Antibody mutations against an acylphosphatase from Alphaproteobacteria

Our target is an acylphosphatase from Alphaproteobacteria: MTNTEIKTYRLIIKGKVQNVGFRHWFSDLAISLGLNGYVQNKQSKDEVEAIVQGDMQSILSITEKSKTGPHLALVEGVIPSNIISNVKYSGFIVKYENN

We start from this antibody Fv, with its heavy chain (HC) and light chain (LC) each numbered sequentially: VH: EVQLVQSGAEVKKPGESLKISCKGSGYDIANLYIGWVRQMPGKGLEWMGLIDIGEGATEYSPSFQGQVTISADKSITTAYLQWSSLKASDTAMYYCARQKVYDDDSLDSWGQGTLVTVSS VL: DIVMTQTPLSSPVTLGQPASISCRSSQSFGKDTLLRALSWLQQRPGQPPRLLIYEASKRASGVPDRFSGSGAGTDFTLKISRVEAEDVGVYYCMQNLDYPVTFGGGTKVEIK

Folding the sequences together gives this model.
Amino acid sequence: MTNTEIKTYRLIIKGKVQNVGFRHWFSDLAISLGLNGYVQNKQSKDEVEAIVQGDMQSILSITEKSKTGPHLALVEGVIPSNIISNVKYSGFIVKYENN
Amino acid sequence: EVQLVQSGAEVKKPGESLKISCKGSGYDIANLYIGWVRQMPGKGLEWMGLIDIGEGATEYSPSFQGQVTISADKSITTAYLQWSSLKASDTAMYYCARQKVYDDDSLDSWGQGTLVTVSS
Amino acid sequence: DIVMTQTPLSSPVTLGQPASISCRSSQSFGKDTLLRALSWLQQRPGQPPRLLIYEASKRASGVPDRFSGSGAGTDFTLKISRVEAEDVGVYYCMQNLDYPVTFGGGTKVEIK
């Protein structure tokens, strides 16, 4: 918190994770943890992608909670990756498919 | 087959500029991060920074921020490391390596190294 | 910066005997999910580094099964069950949990 270190992680969440309220659940949790970024459904129907930017403890917390997800989700895996980003996100948003 | 091929050894004088290269082949450019690692004679490994070849985004180690420039030309899948003014203390072996992001291994492919010698 | 502390600095080993290398991080990796960020590299004399172990315990392609990795939290271990002549070199642990990426100081394995 007092440290200005900001980290950016990508999470790939696999399983029955689309159309189960996952993105809104994730967004609410991210906001409560002070994380910025976005969450979106992937083209693969069994994947959700999130970009989370903030402190490591908050990133760890949302990563661990994503192993369970909201009530209707059946999460099979969560794959975190440390990534580089020139973008500094402000707030956390749910992205919708732009088909 | 995936490969990283670096430019050849360099012998330079202090104050001269230098740009060395790391060309990848067999990679999907969309997920290609190339990191640069310094190894001073007889010493361990030091991560200098990395670049997302496709997007151009960079991250530098604080120890090297402002000391070198990392860049890329995605049309030829090539990363560069460059100095505007070399110092004798820049004498080292420089490696490039693929730095994994998704479901790949971290630093799973390494270039052969570029020896840079800086002496008056 | 995350500090990776490696011990021992040097590991002279009789051919065919085991070697064990420790790596301790200044930041916890937890017990499973973030272990993806912990790797071991091998550097044979005169060669570039080579990925040996990824995700703390998984062998990279072409790595013999005499190499194994383990650990969680802050403490990690690389073991060579029976050291062979080709295993001579320097071994590094590496973290990609947070930038800057950092390495342990290295452990030189050599035949005595």

Every structure and every effect on binding described here comes from a prediction, and none from a laboratory measurement.

The first trial puts aspartate in place of LC Tyr99, in CDR-L3, and leaves us with a weaker predicted binder. The tyrosine lies against the target's Asn82 and Ile84 and hydrogen bonds to the backbone of Asn82. The variant cannot be placed reliably on the target, so its contacts are unknown, but a short, charged side chain is presumably a poor substitute for a ring beside isoleucine. The starting design remains our template, the best design so far, on which the next mutation is made.

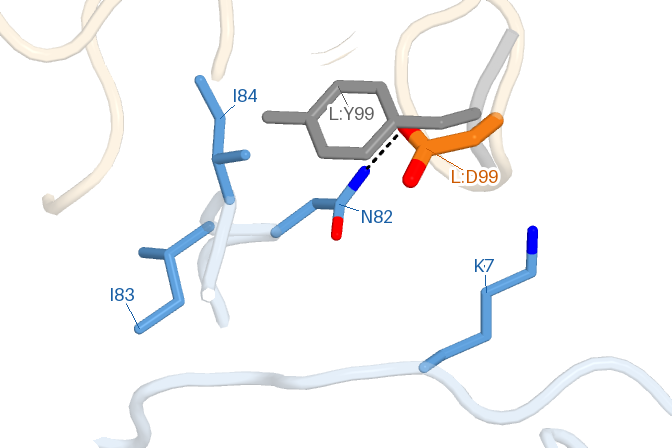
Aspartate (orange) in place of LC Tyr99 (gray), with target Lys7, Asn82, Ile83 and Ile84 in blue. Each close-up shows one of several predicted models, with close polar atoms joined by dashes; the text goes by what most predictions agree on, which may be fewer bonds.

Glycine in place of LC Asp32, in CDR-L1, seems to leave predicted affinity intact. The aspartate has mixed company, forming a salt bridge with the target's Lys67 while sitting near the like charge of Glu64. Glycine hardly reaches either, so an attraction and a repulsion may disappear together and roughly cancel. The template keeps its aspartate.

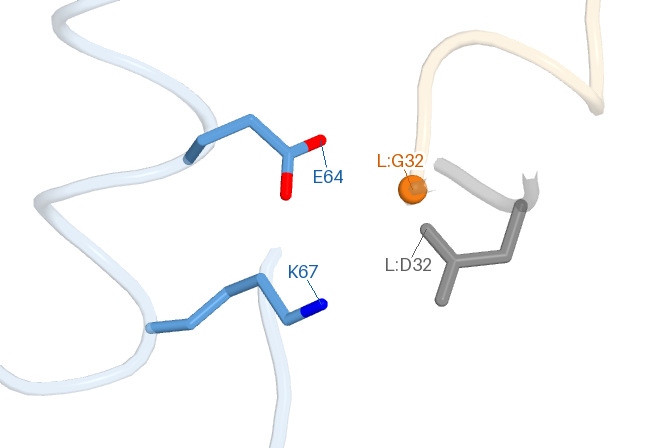
Glycine in place of LC Asp32, with target Glu64 and Lys67.

Now take glutamate in place of LC Tyr99. According to the prediction, it makes the antibody worse at holding the target. Again there is no trustworthy pose from which to read new contacts. Glutamate reaches farther than aspartate, yet apparently neither acid can replace the tyrosine's packing against target Asn82 and Ile84. The tyrosine stays.

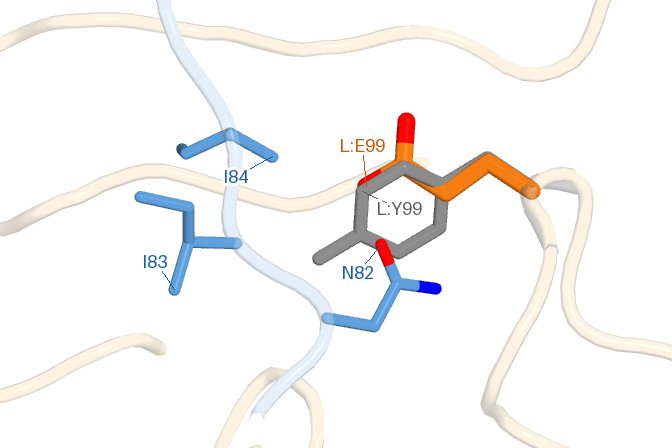
Glutamate in place of LC Tyr99, overlaid on the template's pose, with target Asn82, Ile83 and Ile84.

The short version for phenylalanine in place of LC Leu34, in CDR-L1: much better binding is predicted. Leucine touches the target's Leu60 and Pro80. Phenylalanine keeps both and adds Tyr9 and Thr63, spanning a patch where a helix meets the strands. A broad, flat ring probably covers this largely nonpolar surface more completely. The mutation goes into the template.

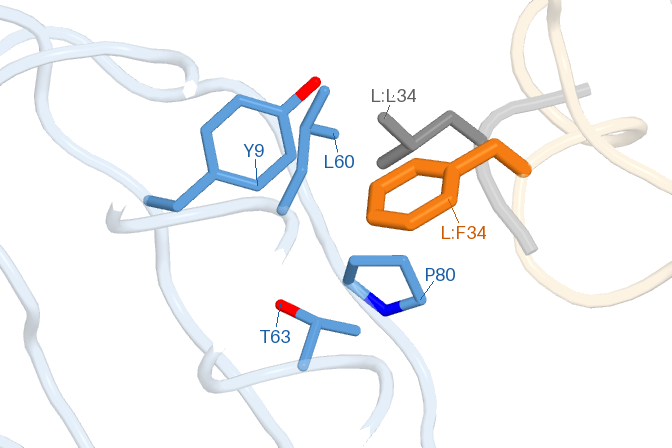
Phenylalanine in place of LC Leu34, with target Tyr9, Leu60, Thr63 and Pro80.

Over in CDR-H2, proline in place of HC Ile53 leaves the antibody a stronger binder in the prediction. Neither residue makes lasting contact with the target, although HC Tyr102 gains packing against target Ile83. Proline restricts the backbone and might steady the loop, but the contacts do not establish a cause. We carry it forward alongside LC Phe34.

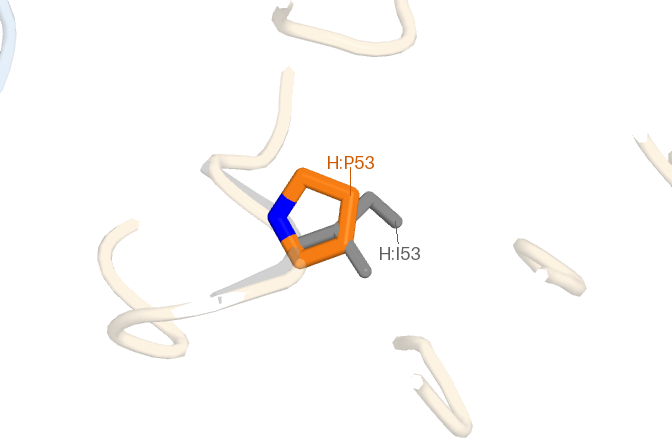
Proline in place of HC Ile53, with no target residue near enough to draw.

Back in CDR-L1, asparagine in place of LC Thr33 seems to diminish computed affinity. In the current template, the threonine simply rests on the target's Pro80. Asparagine keeps that contact, touches Thr63, and hydrogen bonds to Lys67 and the backbone of Val78. Notice that these added contacts do not explain the result. Perhaps the new bonds fail to repay the cost of taking an amide out of water. We keep threonine.

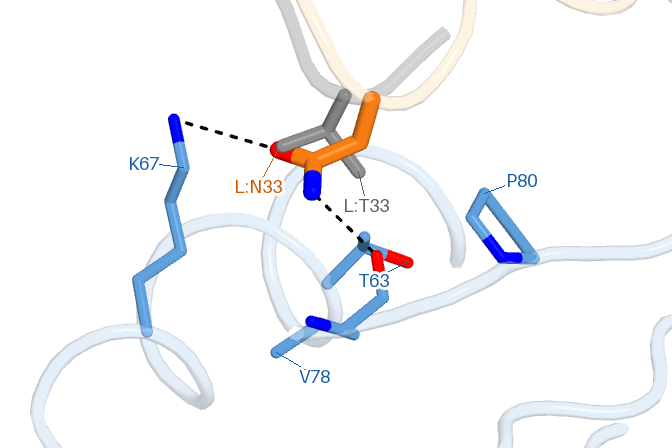
Asparagine in place of LC Thr33, with target Thr63, Lys67, Val78 and Pro80.

What about glutamine in place of LC Thr33? By the prediction, the antibody becomes far worse at holding the target. Glutamine lies against target Thr63 and Pro80, and LC Lys31 now touches target Glu64. However, LC Asp32 loses its salt bridge to target Lys67, and HC Ala57 loses contact with target Ser85. The longer side chain may be forcing its surroundings to rearrange, and the template is unchanged.

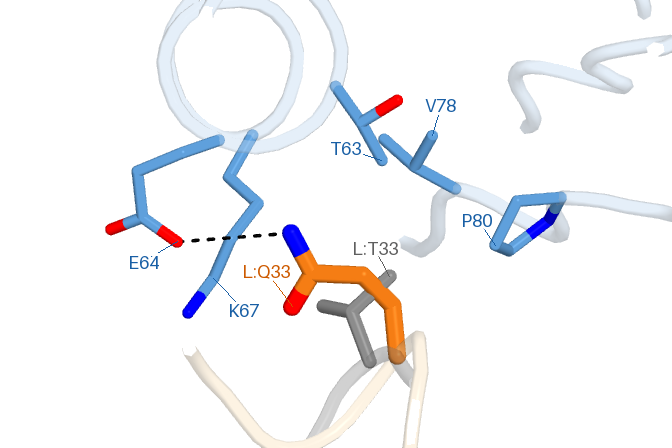
Glutamine in place of LC Thr33, with target Thr63, Glu64, Lys67, Val78 and Pro80.

For methionine in place of LC Phe34, the short version is that much worse binding is expected. Methionine reaches the same target residues, Tyr9, Leu60, Thr63 and Pro80, while elsewhere LC Leu97 loses contact with target Met56. Taken with the earlier leucine, this suggests that being hydrophobic is not enough, and that the patch favors the shape and rigidity of a ring. Phenylalanine stays.

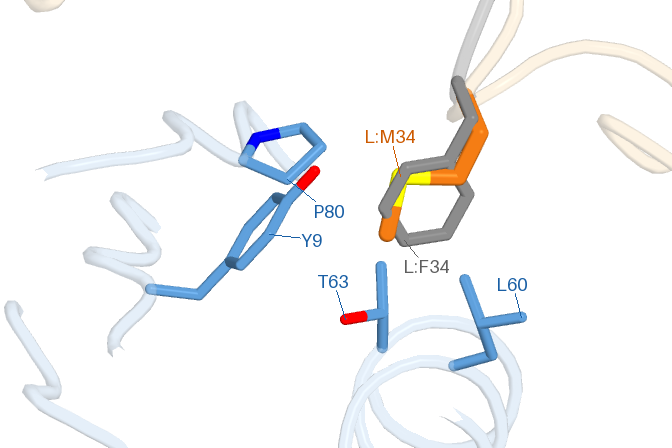
Methionine in place of LC Phe34, with target Tyr9, Leu60, Thr63 and Pro80.

Histidine in place of LC Asp32 leaves a binder that is modelled as weaker. The salt bridge to target Lys67 goes, and histidine finds no stable partner. Glycine gave up that bridge without a clear penalty, though on an earlier template, so the bridge alone is an incomplete explanation. Histidine's bulk may also suit the loop poorly. We retain aspartate.

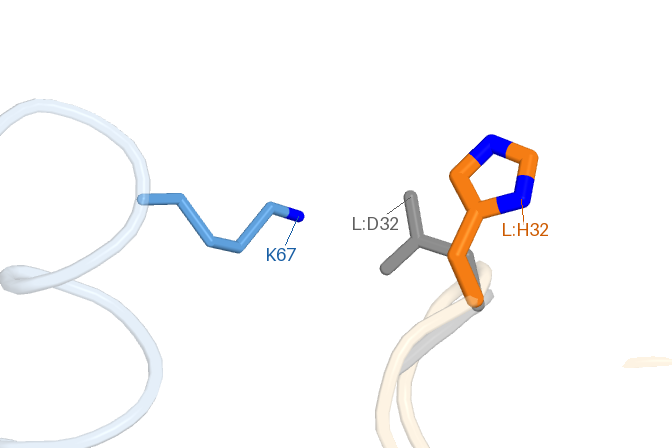
Histidine in place of LC Asp32, with target Lys67.

Farther along CDR-L1, phenylalanine in place of LC Ala37 seems to enhance predicted affinity. Alanine has no consistent contact with the target, whereas the ring reaches Tyr9 and Pro80. There is some exchange here: LC Phe34 gives up target Tyr9, and LC Asn96 loses a hydrogen bond to target Asn82. Filling the space beside this patch apparently outweighs those losses, and LC Phe37 joins the template.

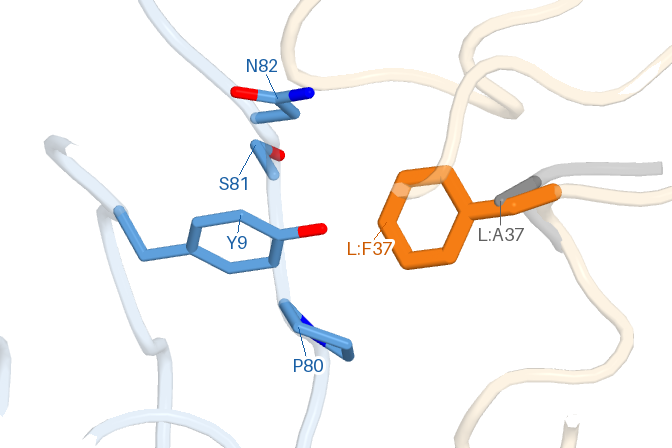
Phenylalanine in place of LC Ala37, with target Tyr9, Pro80, Ser81 and Asn82.

According to the prediction, arginine in place of LC Gln27, in the same loop, makes the antibody no better or worse at holding the target. Glutamine hydrogen bonds to Gln57 on the target's helix, while arginine leans on Leu60 instead. LC Asp98 also loses its packing against target Lys7. It looks like an even trade, and the template keeps glutamine.

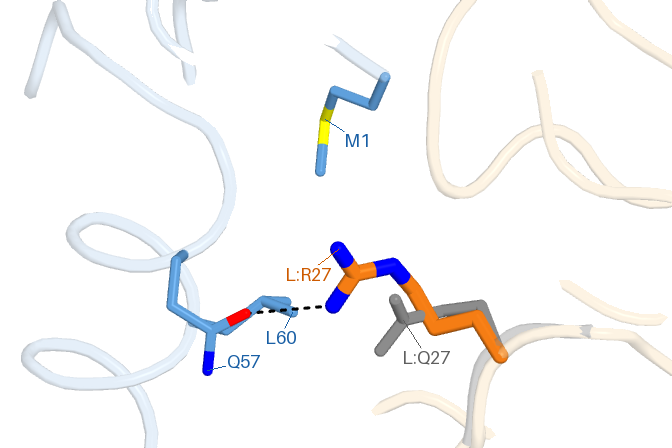
Arginine in place of LC Gln27, with target Met1, Gln57 and Leu60.

The short version for isoleucine in place of HC Val101, in CDR-H3: likely no change in computed binding. Both side chains only graze the target's Asn82 and Ile83, so the extra carbon appears to find little to do. The hydrogen bond from LC Gln27 to target Gln57 disappears, again without an evident cost. We stay with valine.

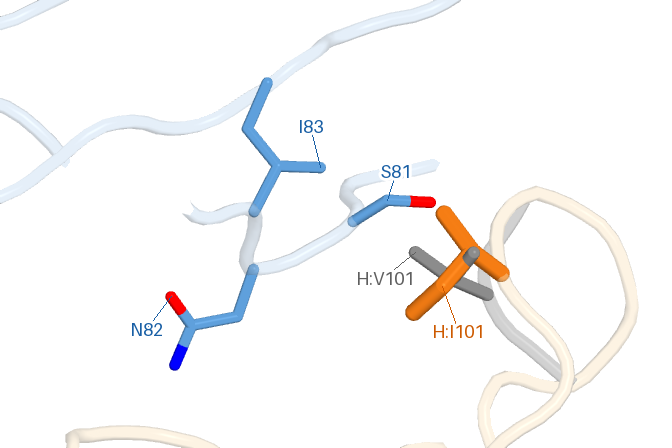
Isoleucine in place of HC Val101, with target Ser81, Asn82 and Ile83.

Alanine in place of LC Thr33 leaves us with a weaker binder, as modelled. Alanine still touches target Pro80, and LC Asp32 gains packing against target Lys67. But LC Asp98 loses contact with target Met56, the LC Tyr99 backbone loses its hydrogen bond to target Lys7, and the LC Gln27 bond goes too. Since a smaller residue and both larger amides fall short, threonine's compact, branched shape may help seat the light chain. It stays in the template.

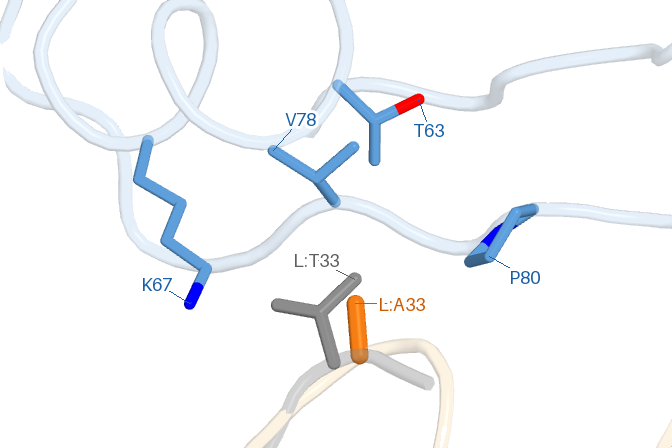
Alanine in place of LC Thr33, with target Thr63, Lys67, Val78 and Pro80.

Asparagine in place of HC Asp52, in CDR-H2, appears to leave modelled affinity about where it was. Both residues lie against the target's Ile84, and asparagine adds a hydrogen bond to its backbone. HC Glu55 also gains hydrogen bonds to target Ser85 and the Asn86 backbone. Against that, HC Leu50 comes away from target Ile84, HC Tyr102 from target Ser81, and LC Gln27 from target Gln57. The gains and losses may balance, and we do not carry the mutation forward.

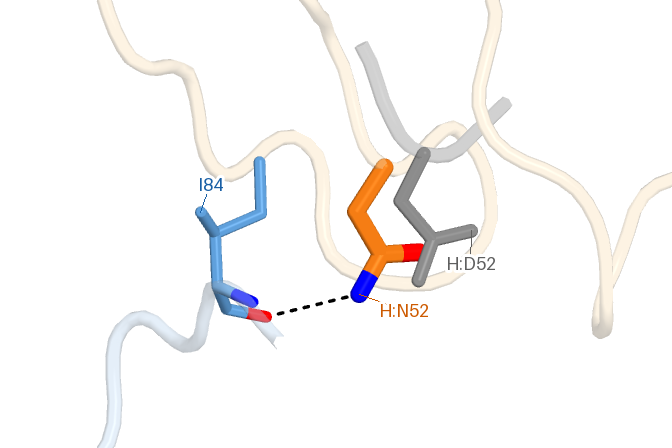
Asparagine in place of HC Asp52, with target Ile84.

Next comes isoleucine in place of LC Arg36, in CDR-L1, which is predicted to make the antibody far worse at holding the target. Arginine both rests on the target's Pro80 and hydrogen bonds to its backbone. Isoleucine preserves the packing, but its side chain cannot donate a hydrogen bond, a plausible reason for the drop. The bonds from LC Gln27 to target Gln57 and from the LC Tyr99 backbone to target Lys7 also vanish. Arginine remains.

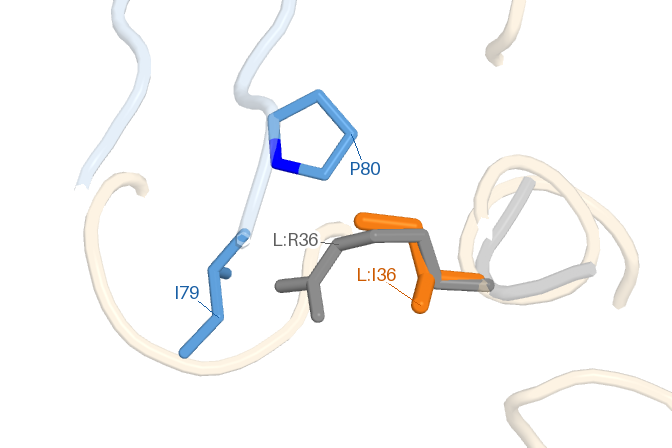
Isoleucine in place of LC Arg36, with target Ile79 and Pro80.

For isoleucine in place of LC Phe37, the short version is much worse predicted binding. Where the ring covers the target's Tyr9 and Pro80, isoleucine only brushes Tyr9. The loop's contacts shift as well: LC Phe34 returns to target Tyr9, and target Lys67 exchanges its salt bridge with LC Asp32 for a hydrogen bond with LC Thr33. Like alanine, isoleucine probably lacks the reach and flat face this space suits. We keep the ring.

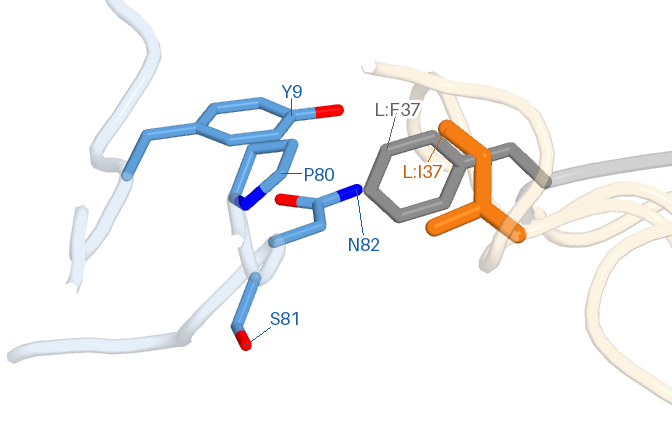
Isoleucine in place of LC Phe37, with target Tyr9, Pro80, Ser81 and Asn82.

The best design overall therefore carries phenylalanine in place of LC Leu34, proline in place of HC Ile53 and phenylalanine in place of LC Ala37. It is predicted to bind far better than the start, and its interface is modelled with confidence.

Here is its sequence: VH: EVQLVQSGAEVKKPGESLKISCKGSGYDIANLYIGWVRQMPGKGLEWMGLIDPGEGATEYSPSFQGQVTISADKSITTAYLQWSSLKASDTAMYYCARQKVYDDDSLDSWGQGTLVTVSS VL: DIVMTQTPLSSPVTLGQPASISCRSSQSFGKDTFLRFLSWLQQRPGQPPRLLIYEASKRASGVPDRFSGSGAGTDFTLKISRVEAEDVGVYYCMQNLDYPVTFGGGTKVEIK

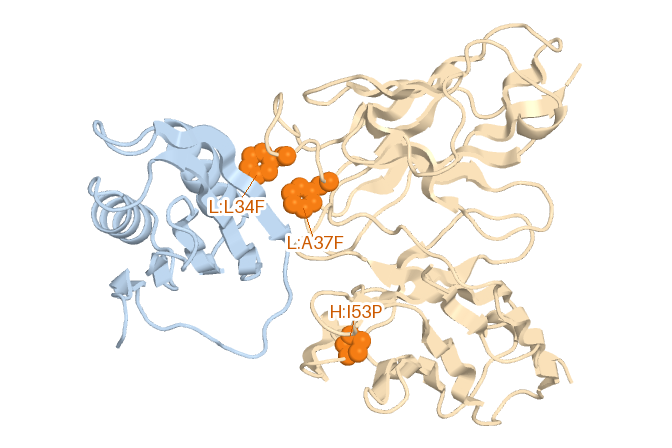
The whole final complex, with the target pale blue, the antibody pale orange and the mutated side chains as orange spheres.

So what does this target want from a binder? Above all, the predictions favor aromatic rings at LC positions 34 and 37, which together cover the target's Tyr9, Leu60, Thr63 and Pro80. Around them, they favor compact threonine at LC 33, arginine at LC 36 to hydrogen bond with the target's Pro80 backbone, and tyrosine at LC 99 against target Asn82 and Ile84. HC Tyr33, Leu50, Asp52, Ala57 and Glu59 gather around that same Ile84, and proline is preferred at HC 53, apparently for an indirect reason.

The predictions argue against acids at LC 99, aliphatic substitutes for either phenylalanine, alanine or an amide at LC 33, isoleucine at LC 36 and histidine at LC 32. They tolerate glycine at LC 32 and the mutations tried at LC 27, HC 52 and HC 101. Extra hydrogen bonds do not by themselves promise better computed binding here, and the clearest gains at the interface come from fitting rings against the surface around the target's Tyr9 and Pro80.